The starting design was a 66-residue helical minibinder directed against a Rieske domain-containing protein from Neopterygii. It sat with two helices against an acidic strand surface and the neighbouring loops, which are rich in histidine and tryptophan. All structures and effects described here were computed, and none has been confirmed by experiment.

Target sequence: HFAPERASWRLIGPVTGLSTQRCRLVYSSLGHSADVCLFYVKDEFFAMDARCAHSGGPLCEGDIEEADGVLQVFCPWHDYDFDLRTGRSGTSLQQKVHEVKLEDGSVYVKHASRLSLRPFPVDPKS

Starting binder sequence: GLSEEEYRALLAFFLAVAEKRRGRMMLQIERVRRSGSRSAEARIARLRRKYAEWLRALIARFRAAQ

From binder helix 1, Lys20, Arg21, Arg24 and Arg31 formed salt bridges across the target's Asp63, Glu65, Asp79 and Asp81. Gln28 hydrogen-bonded to target Glu65, while Phe13 and Val17 rested against target His78. From helix 2, Lys50 paired with target Asp63, and Trp54 and Arg61 hydrogen-bonded to the backbone of target Pro76 and Trp77, respectively. Each candidate was built from and compared with the reference, meaning the best design up to that point. Substitutions always refer to the binder.

The F14Y+L27R candidate was predicted to bind much more weakly than the starting design. In helix 1, Phe14 had only grazed target His78, and Leu27 had made no persistent contact. The candidate could not be placed reliably on the target, and the earlier contacts did not explain the loss.

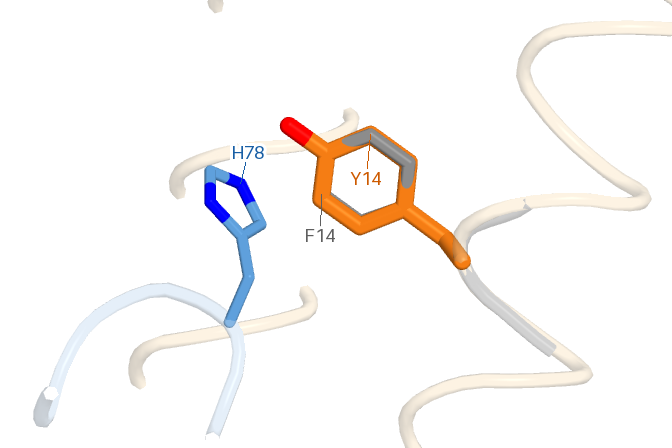
F14Y near target His78, overlaid on the reference pose, with the old side chain in gray, the new one in orange and target residues in blue. Dashes in these pictures mark polar contacts in a single prediction; the text counts only contacts that most of the models share.

K20R+R61I also gave much weaker predicted binding, with no dependable pose. Binder Lys20 had bridged target Asp79 and Asp81 and hydrogen-bonded to the Asp79 backbone. Arginine keeps the charge but may fit that arrangement poorly, while isoleucine at 61 cannot donate a side-chain hydrogen bond to target Trp77.

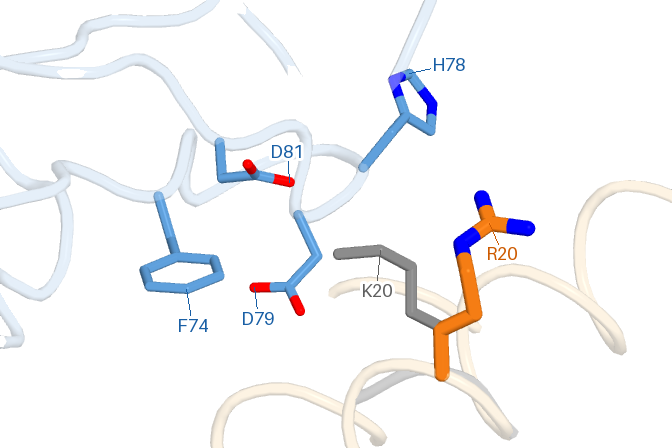
K20R overlaid on the reference pose, with target Phe74, His78, Asp79 and Asp81.

F14Y+A65E was predicted to bind more tightly and became the reference. Tyr14, with its added hydroxyl, hydrogen-bonded to target His78 and lay against it, and binder Phe13 gained contact with target His54. Position 65, in helix 2, stayed clear of the target. The tyrosine was the likelier contributor, although it was not tested alone, and its acceptance here pointed to L27R as the earlier liability.

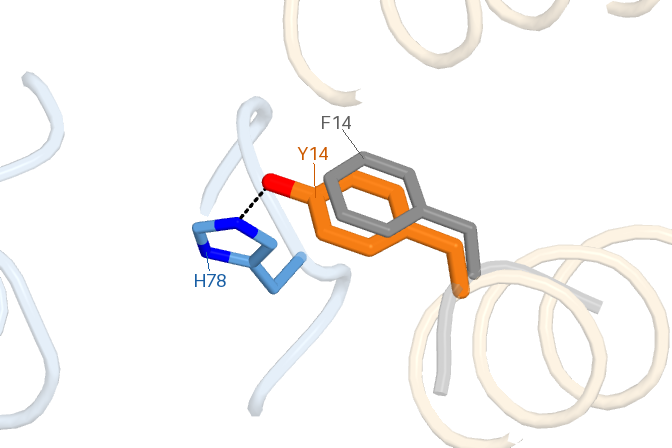
F14Y beside target His78.

With K20D+K50H, predicted binding weakened sharply and the pose became uncertain. Aspartate put a negative charge where binder Lys20 had met target Asp79 and Asp81. Histidine, shorter than lysine and mostly neutral, was probably a poor replacement in the salt bridge from position 50 to target Asp63.

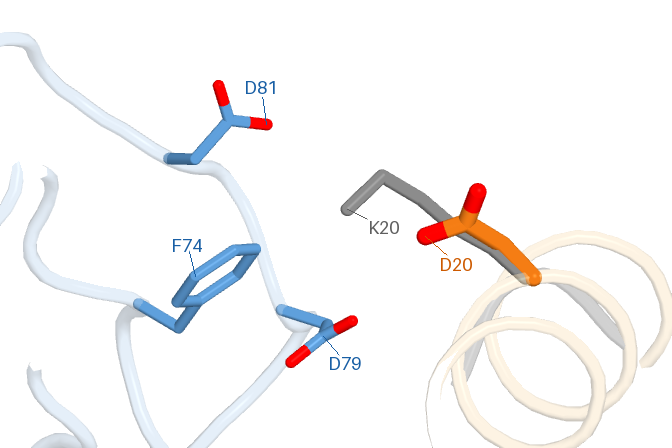
K20D overlaid on the reference pose, with target Phe74, Asp79 and Asp81.

The K20R+R21I candidate was expected to bind far more weakly and had no reliable placement. Binder Arg21 had paired with target Asp63 and leaned on Asp79, so isoleucine removed a charge facing the acidic patch. Arginine at 20 had again accompanied a loss, though its own share remained unknown.

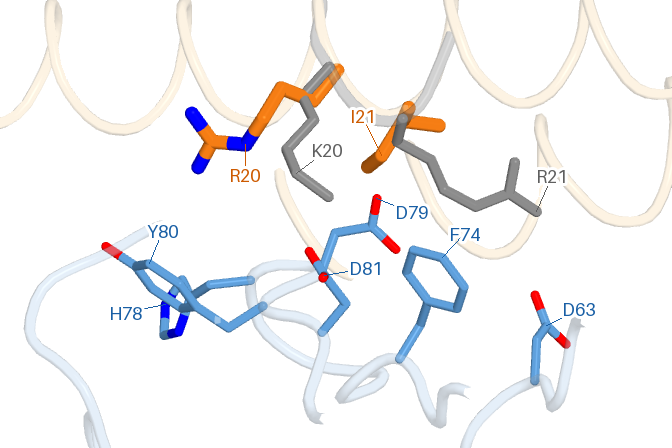
K20R+R21I overlaid on the reference pose, with target residues including Asp63, Asp79 and Asp81.

Much weaker binding was predicted for F13M+Q28R, whose position on the target was unresolved. The ring of binder Phe13 had contacted target His54 and His78, which a flexible methionine may cover less well. Arginine at 28 matched target Glu65 in charge, but might not have reproduced the shorter glutamine's hydrogen bond.

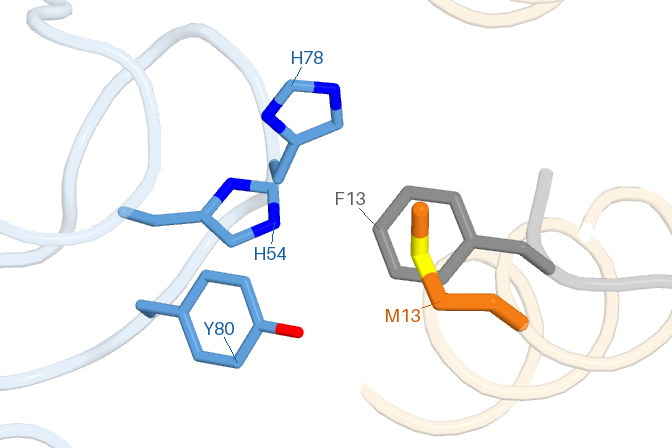
F13M with target His54, His78 and Tyr80.

R24K+R61L was modelled as binding far more weakly, again without a trustworthy pose. Binder Arg24 had linked target Asp63, Glu65 and Asp79 while lying against Phe74. Lysine retains the charge but lacks the broad guanidinium group suited to such a network. Leucine replaced an Arg61 that by now simply rested against target Trp77.

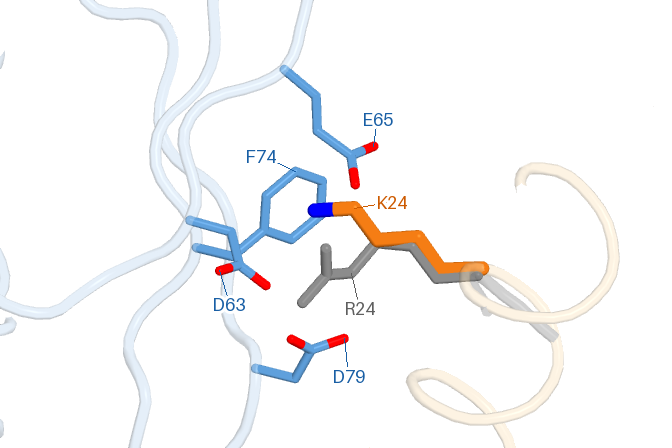
R24K overlaid on the reference pose, with target Asp63, Glu65, Phe74 and Asp79.

For R46H+A57N, the prediction was tighter binding, and both substitutions were carried into the new reference. Neither helix 2 position made lasting contact with the target before or afterwards, so direct contacts did not account for the gain.

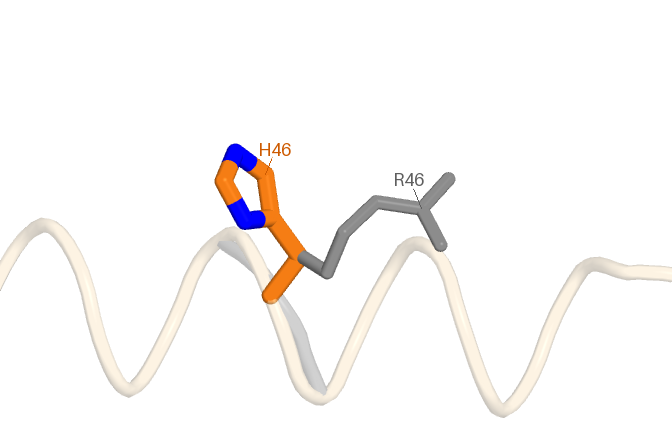
R46H, with no target residue close enough to be drawn.

F13I+L58S was predicted to bind much more weakly. In the reference, binder Phe13 touched target His54, His78 and Tyr80, whereas Ile13 held none of these contacts. Ser58 lost the light touch of Leu58 on target Trp77 and His78. Binder Tyr14 also parted from His78, and Lys20 from Asp81, suggesting that the smaller side chains loosened this whole end of the interface.

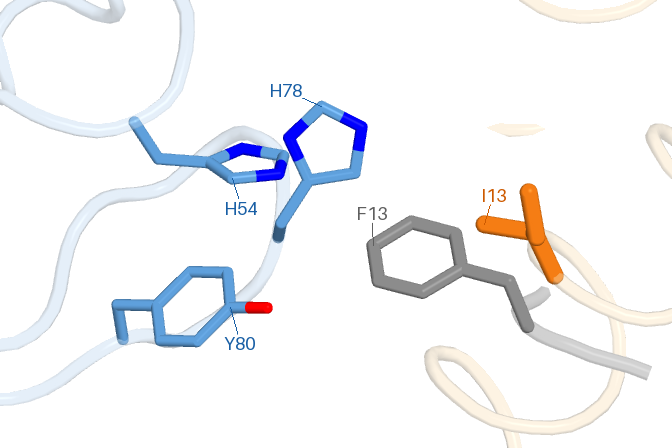
F13I with target His54, His78 and Tyr80.

Predicted binding also fell steeply with F13M+R31Q. Binder Met13 only brushed target His54, and neutral Gln31 did not replace the salt bridge from Arg31 to target Glu65. Either loss could have mattered, but the result was consistent with a preference for an aromatic ring at 13.

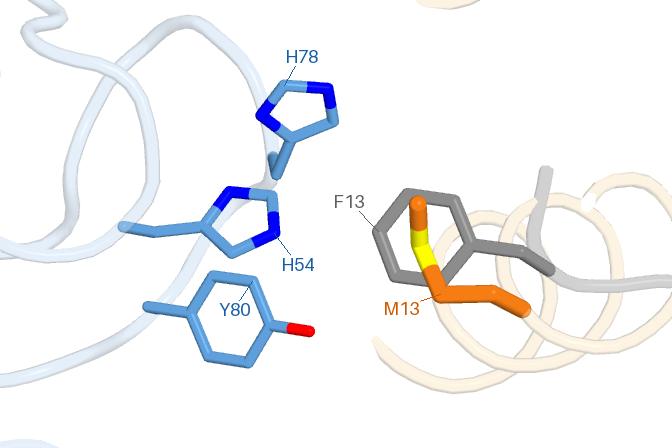
F13M shown against target His54, His78 and Tyr80.

The K20D+R21N candidate had far weaker predicted binding and no credible pose. It removed adjacent positive charges that had engaged target Asp63, Asp79 and Asp81, and the incoming aspartate probably added repulsion.

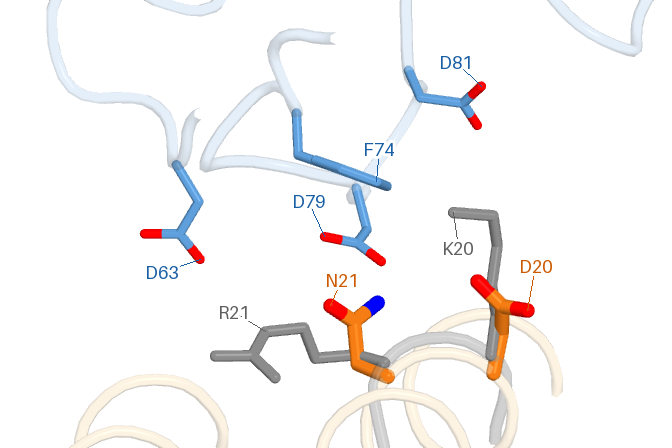
K20D+R21N overlaid on the reference pose, with target Asp63, Phe74, Asp79 and Asp81.

R24I+R61L was likewise expected to bind much more weakly, and its placement was uncertain. Isoleucine could supply none of the salt bridges that binder Arg24 had made with the target's acidic strands. Because R61L accompanied both this substitution and R24K, the effects of the two positions could not be separated.

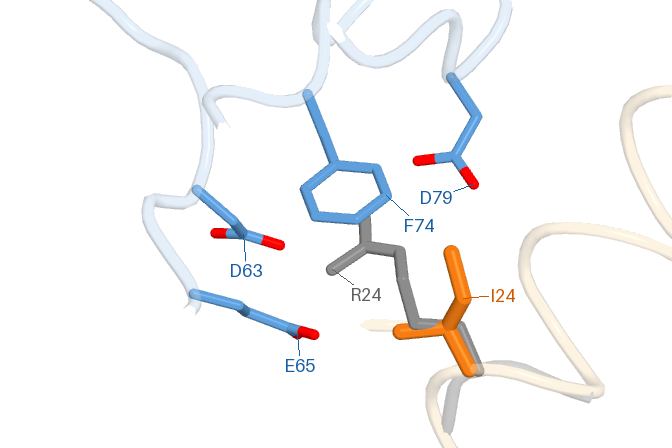
R24I overlaid on the reference pose, with target Asp63, Glu65, Phe74 and Asp79.

K50R+R61W produced a large drop in predicted binding and left the pose undetermined. Although arginine preserved the charge of binder Lys50, its larger head may have altered the pairing with target Asp63. A bulky tryptophan at 61 may also have crowded the loop around target Trp77.

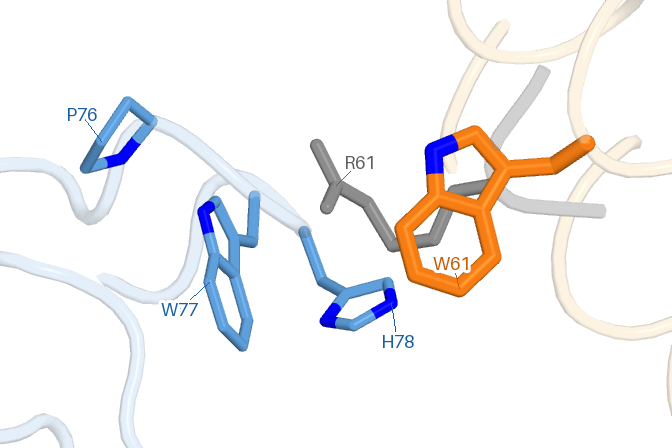
R61W overlaid on the reference pose, with target Pro76, Trp77 and His78.

Tighter binding was predicted for R43E+R61E, which became the reference. Binder Arg61 had lain against target Trp77, whereas Glu61 contacted and hydrogen-bonded to His78, plausibly because a carboxylate readily accepts a bond from histidine. Position 43, in helix 2, remained out of contact. Binder Gln28 gained a hydrogen bond to target Asp63 and Trp54 gained one to the Trp77 backbone, while Tyr14 lost its hold on His78. The improvement could be assigned only to the pair.

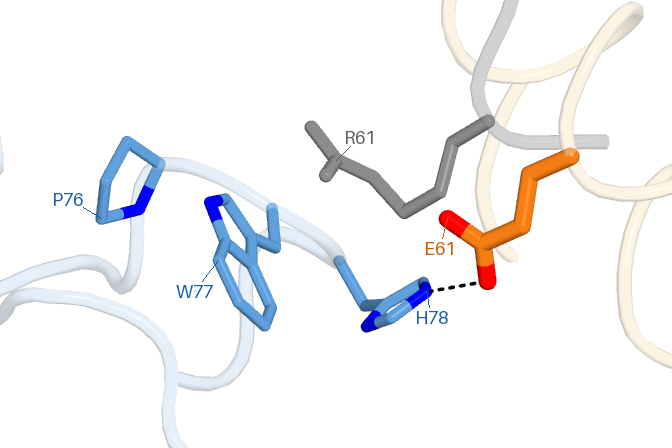
R61E with target Pro76, Trp77 and His78.

The R31F+L58I candidate was predicted to bind far more weakly. Binder Phe31 gave up the salt bridge to target Glu65 and found no stable contact instead. Ile58 skimmed target Trp77 and His78 much as leucine had, making the lost charge the more evident explanation.

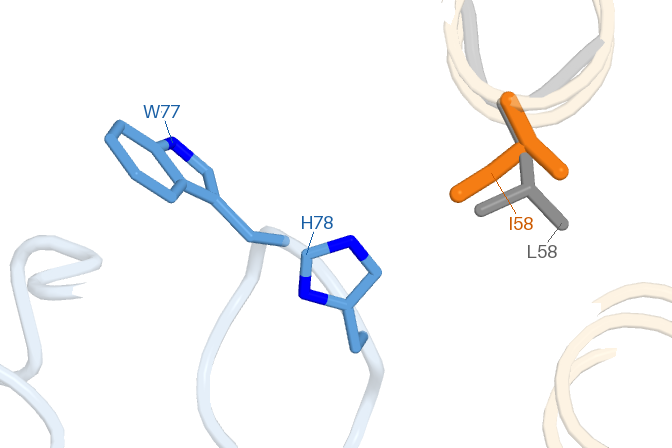
L58I with target Trp77 and His78.

With R24Y+K50M, modelled binding was much weaker and no reliable pose emerged. Both original binder residues had formed salt bridges to target Asp63, and Arg24 had also reached Glu65 and Asp79. The neutral replacements presumably left these carboxylates short of partners.

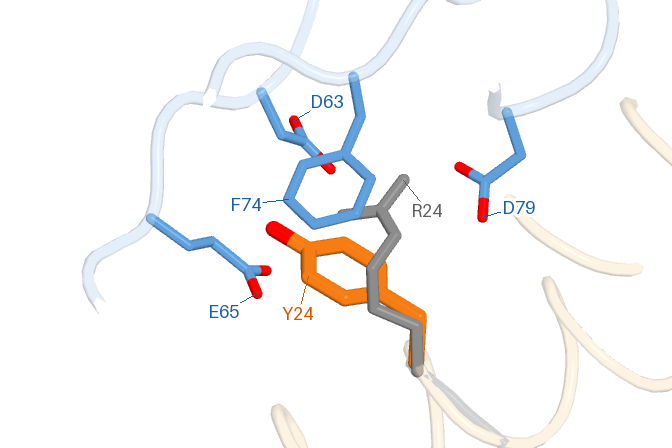
R24Y overlaid on the reference pose, with target Asp63, Glu65, Phe74 and Asp79.

R21K+Q28E was also predicted to bind much more weakly. Binder Arg21 had retained only its contact with target Asp79, and Lys21 added salt bridges to Asp63 and Asp79. However, Glu28 lost the glutamine's hydrogen bonds to target Asp63 and Glu65. Binder Arg31 separated from Glu65, and Arg24 shifted its packing toward Asp79. Repulsion between Glu28 and the acidic patch probably outweighed the new pairings.

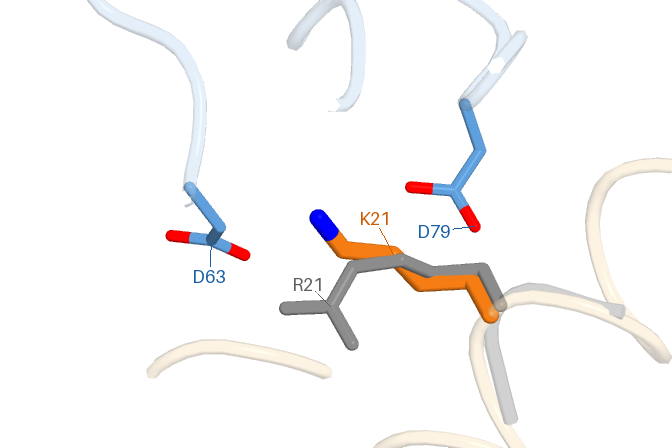
R21K with target Asp63 and Asp79.

The best design overall was the reference established by R43E+R61E, carrying F14Y+R43E+R46H+A57N+R61E+A65E. It was predicted to bind much more tightly than the starting design, with a confidently modelled interface.

Final binder sequence: GLSEEEYRALLAFYLAVAEKRRGRMMLQIERVRRSGSRSAEAEIAHLRRKYAEWLRNLIAEFRAEQ

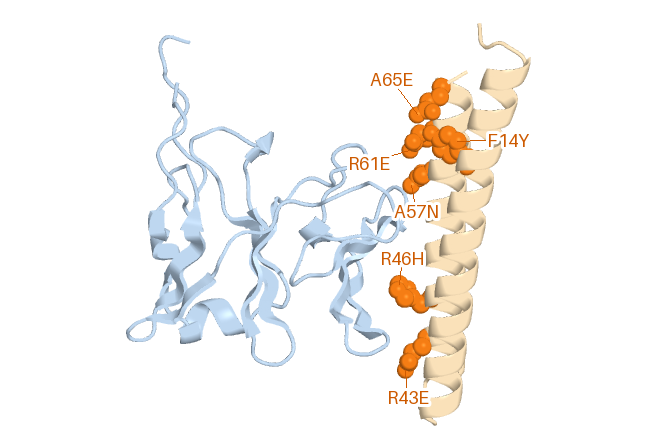
The final complex, with the target in pale blue, the binder in pale orange and side chains that differ from the start as orange spheres.

Although substitutions were always tested in pairs, the predictions favored a consistent pattern. The target's Asp63, Glu65, Asp79 and Asp81 called for positive binder side chains, namely Lys20, Arg24, Arg31 and Lys50, supported by a basic residue at 21 and a neutral hydrogen-bond donor, Gln28. The target's loops were best met by aromatic Phe13 against His54 and His78, hydrophobic Val17 and hydrogen-bonding Glu61 against His78, and Trp54 bonding to the Pro76 and Trp77 backbone. The predictions disfavored candidates with acidic residues at 20 or 28, neutral replacements for the salt-bridging residues, non-aromatic residues at 13 or hydrophobic residues at 61. Even exchanges between lysine and arginine at 20, 24 and 50 appeared only in candidates predicted to bind more weakly, suggesting that side-chain shape mattered alongside charge.